The target is LolA from Comamonadaceae, a carrier protein that ferries lipoproteins to the bacterial outer membrane. Its binding site is a largely hydrophobic surface of strands and helices, bordered by charged residues.

Target sequence: MQWRDVCRTLLLLLAFSASSAWAFELPDLMGLLAKQKSGEARFTEQRFVRGLEGPLNASGTLSFTAPDKLSRRTLTPRPESMVVDGNNMVLSRGERTRTMTLDSVPELQGLVEAMRGTLSGDTAALTRYFKSVVGGSVDGWTLDLQPLDNRLAAQVRSVRMSGRGSEVLGLEMEFVGGDRSVMTIVPTRPAP

Starting binder, a 63-residue design with three helices: SSSESKVLAAIAAYPLFRKLEEVDFDSDDDESIIRAIRSFLRFMLAITSNPKVRKRILEILNS

In silico complex, binder last:
Amino acid sequence: MQWRDVCRTLLLLLAFSASSAWAFELPDLMGLLAKQKSGEARFTEQRFVRGLEGPLNASGTLSFTAPDKLSRRTLTPRPESMVVDGNNMVLSRGERTRTMTLDSVPELQGLVEAMRGTLSGDTAALTRYFKSVVGGSVDGWTLDLQPLDNRLAAQVRSVRMSGRGSEVLGLEMEFVGGDRSVMTIVPTRPAP
Amino acid sequence: SSSESKVLAAIAAYPLFRKLEEVDFDSDDDESIIRAIRSFLRFMLAITSNPKVRKRILEILNS
């Protein structure tokens, strides 16, 4: 091995080591997620309920459009949806529909205001409310969250998100009381 | 950052979706829908520091 080959090998090893020595951390992950501008996705979900043998399975679609549009449409086992469009919340189950408007429902006004305030990005730092642990790399990451706030911890035991690049591909939530949801997410439209 | 807020919003939205899927559509009971939204607002109160948003949520929950 010539001296130049040794030097090139050492430089490549140093570059590889430096890349792996910098742990993928929360600011890196938040930077990746900022690239996701809006989204539509298909989902599958397994819900493990205490006292039931085997999971409850569901599938459908999710969508989000900032600042004030959010939807979940369950397609299986039965058609159900919830759509918030900034002025209305529309619930559907089968062929039946229920609509609530901001004018008549203070709680819905609060939901929309909270959603807008949170989505505008000046309401929270994640680490104030959750102990966070980031794992993996750009090519496959995890975010593990445990509540720091006692009122939050009384409802949620843990959250795990997973993904690749700017795409969230998994969401797992464990609840106090033994319920657990494991959701797989498949984005269906590139971010604009 | 806006990304941190999006993560928090996603975490809060899932319990809301869950509760709304349990609503009895055969009744004319708006109370279960309103209770689900109030649970969401209590959750949001635990994860937001924006004073305008907090004040509005507290006004609604205390009414």

Every structure here is computed, and every rise, fall or tie in binding is an estimate rather than a measurement. All changes are made in the binder.

## Step 1

If D29N and L41Q were the only differences from the starting design, would binding remain the same?

Prediction: No, it would decrease. Binder loop residue 29 gains a backbone hydrogen bond to target R98. In helix 2, residue 41 trades packing on target G110 for a hydrogen bond to the E107 backbone. Losing nonpolar contact may outweigh the new bonds, but neither change is tested alone. Both are dropped.

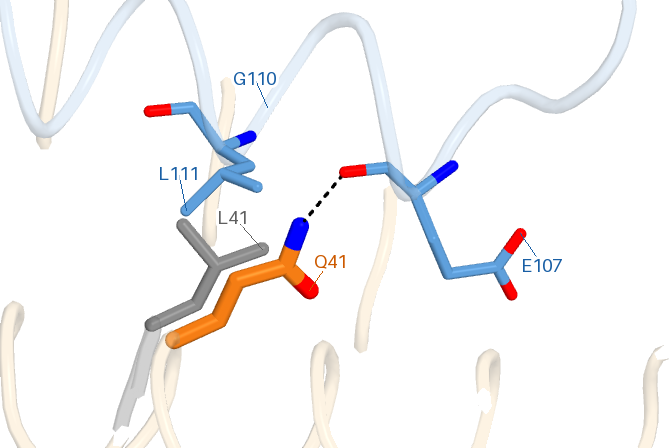
L41Q near target E107, G110 and L111, with the old side chain gray, the new one orange and target residues blue. Here and below, any dashes link polar atoms that lie close in one sampled model; a bond that most other predictions lack is treated as absent in the text.

## Step 2

Do F25L and A46T make the binder hold the target better?

Prediction: Yes, binding goes up. The smaller leucine keeps the loop against target L91, S92, R93 and R96, while giving up T97 and R98. In helix 2, threonine reaches target R151 and L152, where alanine made little contact. That added packing may help, though the credit cannot be divided. Both enter the working design.

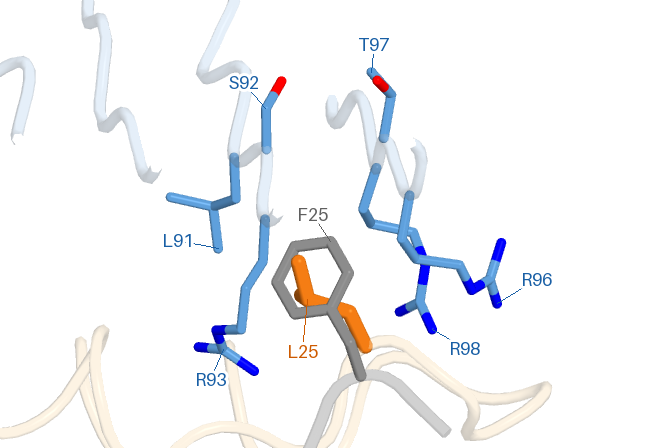
F25L beside target L91, S92, R93 and R96 to R98.

## Step 3

True or false: compared with the working design, S5Q and D26Y change binding very little.

Prediction: False; binding deteriorates. In helix 1, glutamine leaves target T118 for L119 and S120. Tyrosine in the loop rests on target R96 but cannot keep aspartate's salt bridge, although binder D28 forms one instead. The contacts give no clear cause, and the pair is discarded.

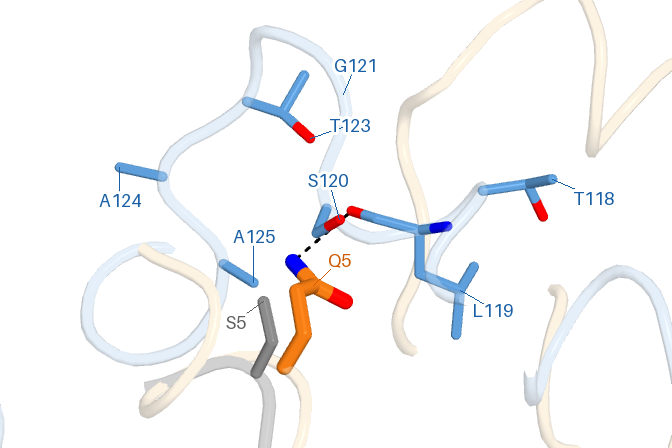
S5Q near target T118 to G121 and T123 to A125.

## Step 4

Is it true that S5G would leave binding unaffected?

Prediction: No, binding would rise. Serine packs against target T118, whereas glycine only grazes it, and binder D26 gains contact with target R96. Helix 1 may sit more comfortably without a side chain here. S5G is kept.

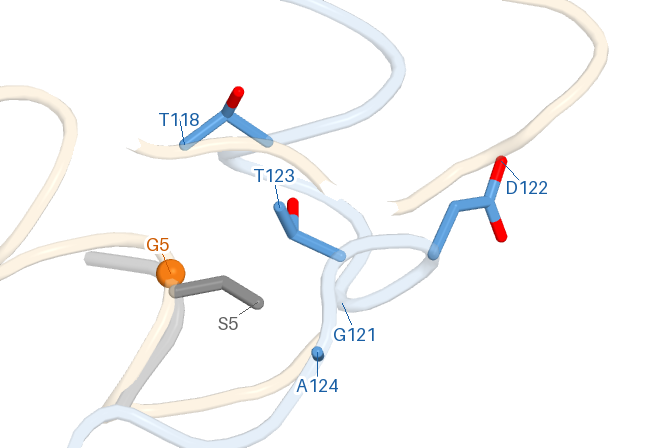
S5G near target T118 and G121 to A124.

## Step 5

With S2N and A10I as the only differences, would binding remain the same?

Prediction: Yes, roughly. Residue 2 just brushes the target around L119 either way. Further along helix 1, isoleucine reaches target L171, where alanine had no stable partner, but no net benefit appears. Neither change is kept.

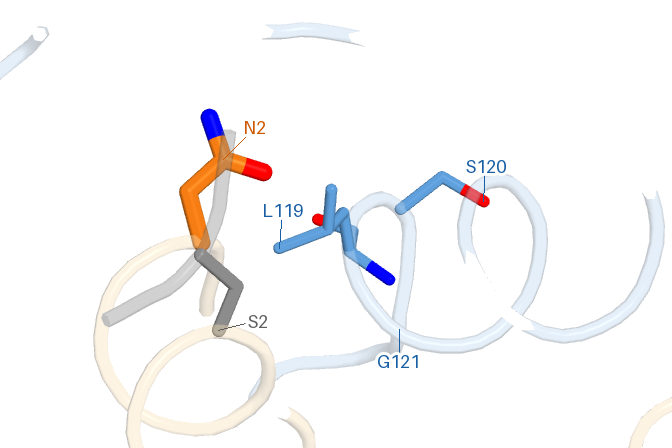
S2N near target L119, S120 and G121.

## Step 6

Do L8I and I33D improve binding?

Prediction: No, binding is far worse. The variant has no reliable modelled position, so its contacts are unknown. Binder L8 had packed on target L126 and F130, and I33, in helix 2, on L91, R98 and M100. Placing a charge in that mostly greasy patch could be costly, as could reshaping residue 8. Both are dropped.

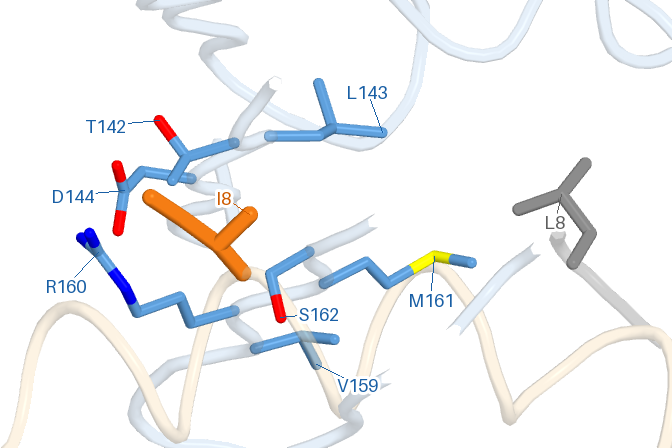
L8I, with the variant laid onto the earlier design's pose, near target T142 to D144 and V159 to S162.

## Step 7

True or false: I11L and A13E change binding very little.

Prediction: False; binding deteriorates sharply. Again the binder cannot be placed with confidence. In helix 1, I11 had nestled against target F130, V159 and M173, while A13 skimmed L70. A charge near leucine or an altered fit at position 11 might be responsible. The working design stands.

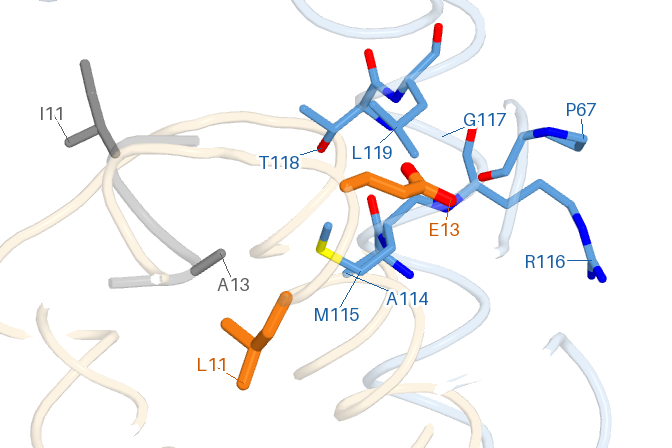
I11L and A13E, with the variant laid onto the earlier design's pose, near target P67 and A114 to L119.

## Step 8

Is it true that I11Y would leave binding unaffected?

Prediction: No, binding would drop. Tyrosine keeps target F130 and V159, adds L152 and V156, and loses M173. Binder R18 also loses its salt bridge to target E45. The ring may be bulky enough to nudge helix 1 aside, and isoleucine stays.

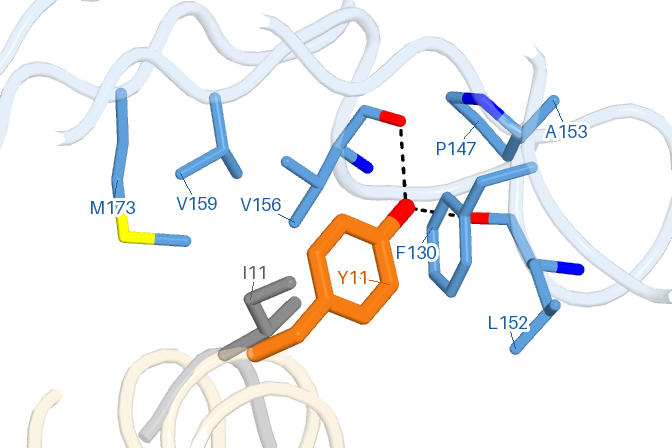
I11Y among target F130, L152, V156, V159 and M173.

## Step 9

If D29L were the only difference, would binding remain the same?

Prediction: No, it would decrease greatly. Residue 29 exchanges its backbone hydrogen bond to target R98 for packing on M100, V105 and L108. Meanwhile, binder I11, Y14 and F17 lose contact with target M173, S181 and R72, respectively. The new hydrophobic contact seems to shift the binder at helix 1's expense. Aspartate remains.

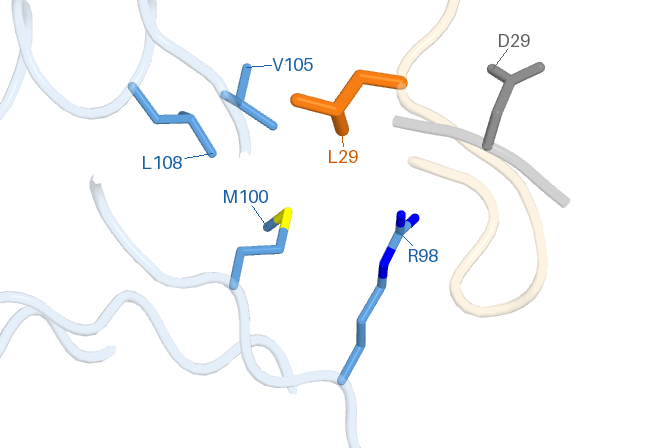
D29L, with the old binder laid onto the new pose, near target R98, M100, V105 and L108.

## Step 10

Does Y14P make the binder hold the target better?

Prediction: No, it binds far worse. Tyrosine hydrogen-bonds to target E45 and S181 and packs on M173 and F175. Proline touches L171 and M173 but has no hydroxyl to make those bonds, and it may distort helix 1. Tyrosine is retained.

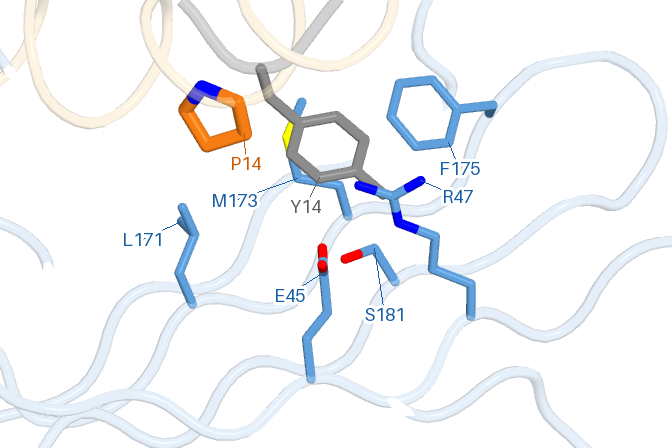
Y14P near target E45, L171, M173, F175 and S181.

## Step 11

True or false: L41I changes binding very little.

Prediction: False; binding deteriorates. Isoleucine keeps target G110 and adds L111, but binder F43 and T46 lose target V156 and L152, respectively. Branching close to the backbone may alter how helix 2 sits. Leucine stays.

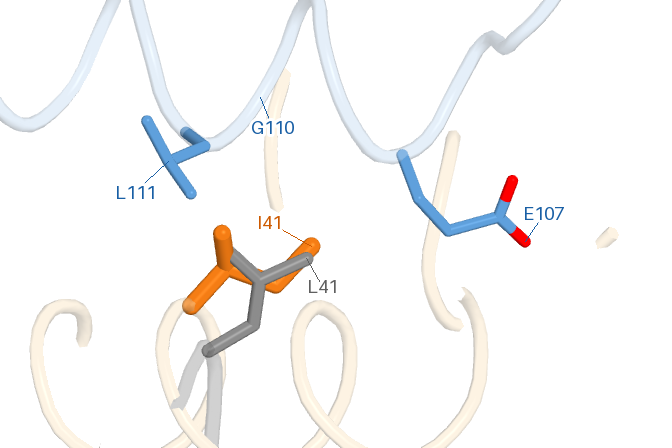
L41I beside target E107, G110 and L111.

## Step 12

Is it true that S2K would leave binding unaffected?

Prediction: No, binding would rise. Like serine, lysine makes only glancing contact around target L119 and G121. However, binder S1 gains backbone hydrogen bonds with target G121 and A124, so the benefit may come indirectly from a repositioned helix tip. S2K joins the working design.

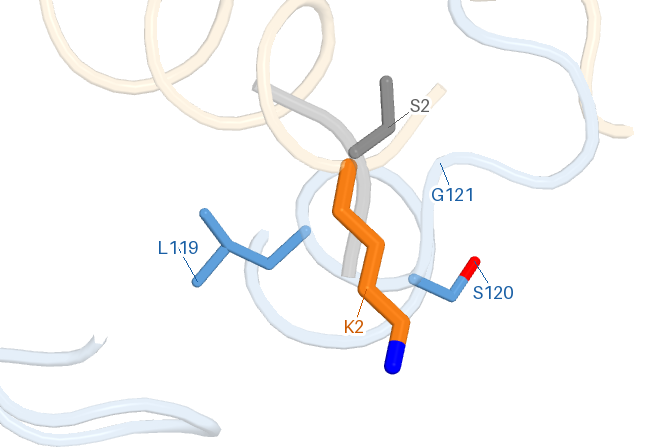
S2K near target L119, S120 and G121.

## Step 13

With S3G and P15M as the only differences, would binding remain the same?

Prediction: No, it would increase. Glycine gives up serine's hydrogen bonds to the backbone of target M30 and A34, but binder K6 now bonds to A34 and V7 gains target M30 and L143. Methionine packs on target F175, as proline did, and may suit helix 1 better. Their separate effects are unknown, and both are kept.

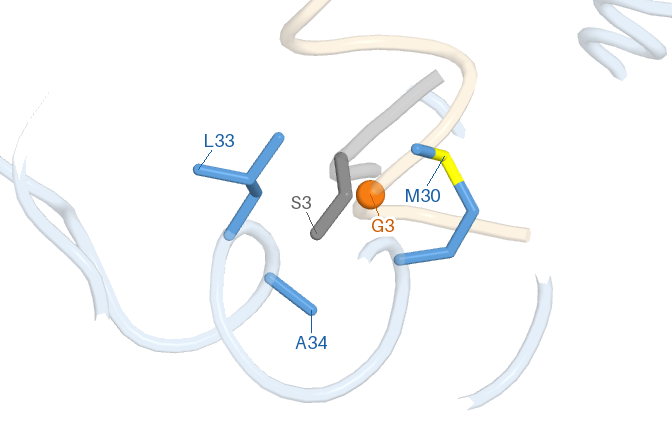
S3G beside target M30, L33 and A34.

## Step 14

Do E4W and I11W improve binding?

Prediction: No, binding is worse. Residue 4 loses its hydrogen bond to the backbone of target L126, while reaching F130 and L145. Residue 11 adds target L152, V156 and M173. Yet binder V7 and L8 both lose target L126, suggesting that the large rings displace their neighbours. Neither is kept.

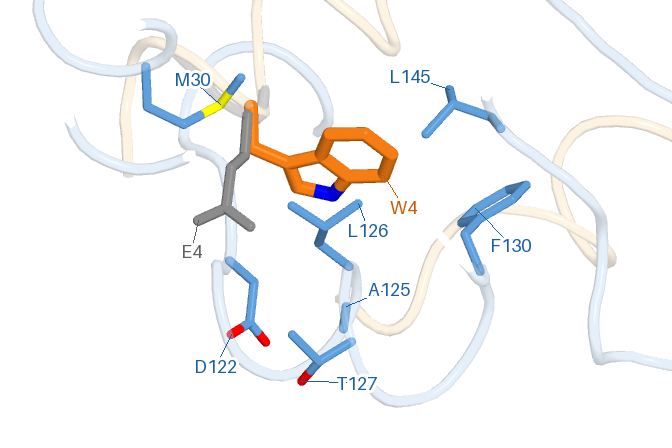
E4W near target M30, D122, L126, F130 and L145.

## Step 15

True or false: A10V and R56V change binding very little.

Prediction: True. In helix 1, valine packs on target M161 and L171, where alanine only brushed M161. In helix 3, residue 56 still touches target E113 but loses its salt bridge there and its hydrogen bond to Q109. Gains and losses may cancel, or both may be minor. The working design is unchanged.

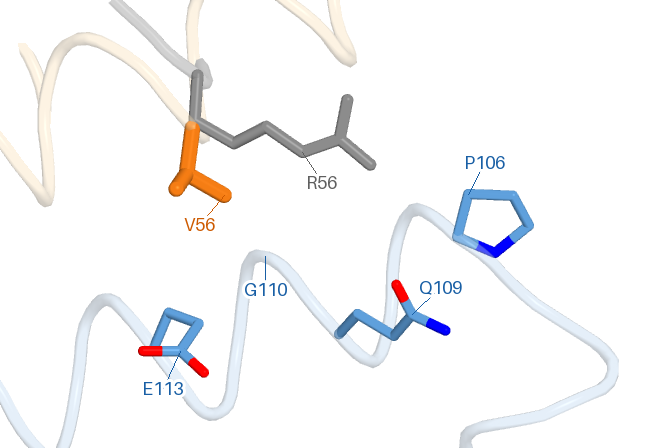
R56V near target P106, Q109, G110 and E113.

## The resulting design

The best design comes from step 13 and carries S2K, S3G, S5G, P15M, F25L and A46T. It is predicted to bind far better than the start, with a confidently modelled interface.

Final binder: SKGEGKVLAAIAAYMLFRKLEEVDLDSDDDESIIRAIRSFLRFMLTITSNPKVRKRILEILNS

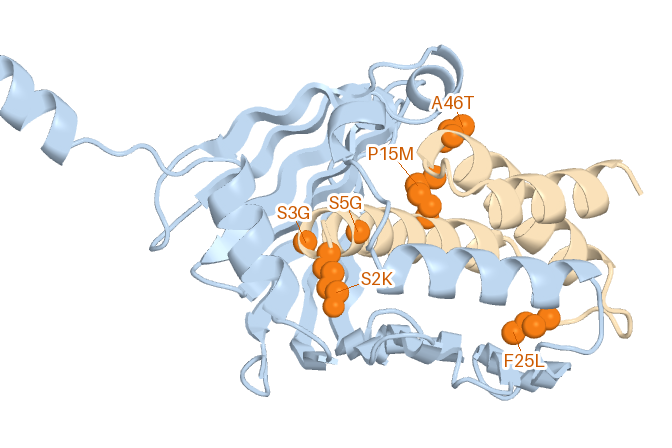
The whole final complex, with the target pale blue, the binder pale orange and side chains that differ from the start as orange spheres.

## What does this target want?

The predictions favor a hydrophobic face on helix 1, with binder V7, L8 and I11 against target L126, F130 and V159, and F17 and L20 against target M82. Binder Y14 supplies both a ring for target M173 and F175 and a hydroxyl for E45 and S181. At the helix tip, lysine at 2 and glycine at 5 each help, while glycine at 3 and methionine at 15 are supported only as a pair.

In helix 2, the favored design keeps nonpolar I33, I37 and L41 against target L91, L111 and G110, respectively. Leucine at 25 and threonine at 46 are another favorable pair. Acidic binder residues E21, D26 and D30 meet target R72, R96 and R98, though their individual contributions are untested.

The predictions argue against aromatic bulk at 11, proline at 14, leucine at 29 and isoleucine at 41. Introducing charge at 13 or 33 is suspect, but was tried only alongside other changes. Above all, they favor preserving the overall fit, since a side chain that gains contacts can cost others theirs.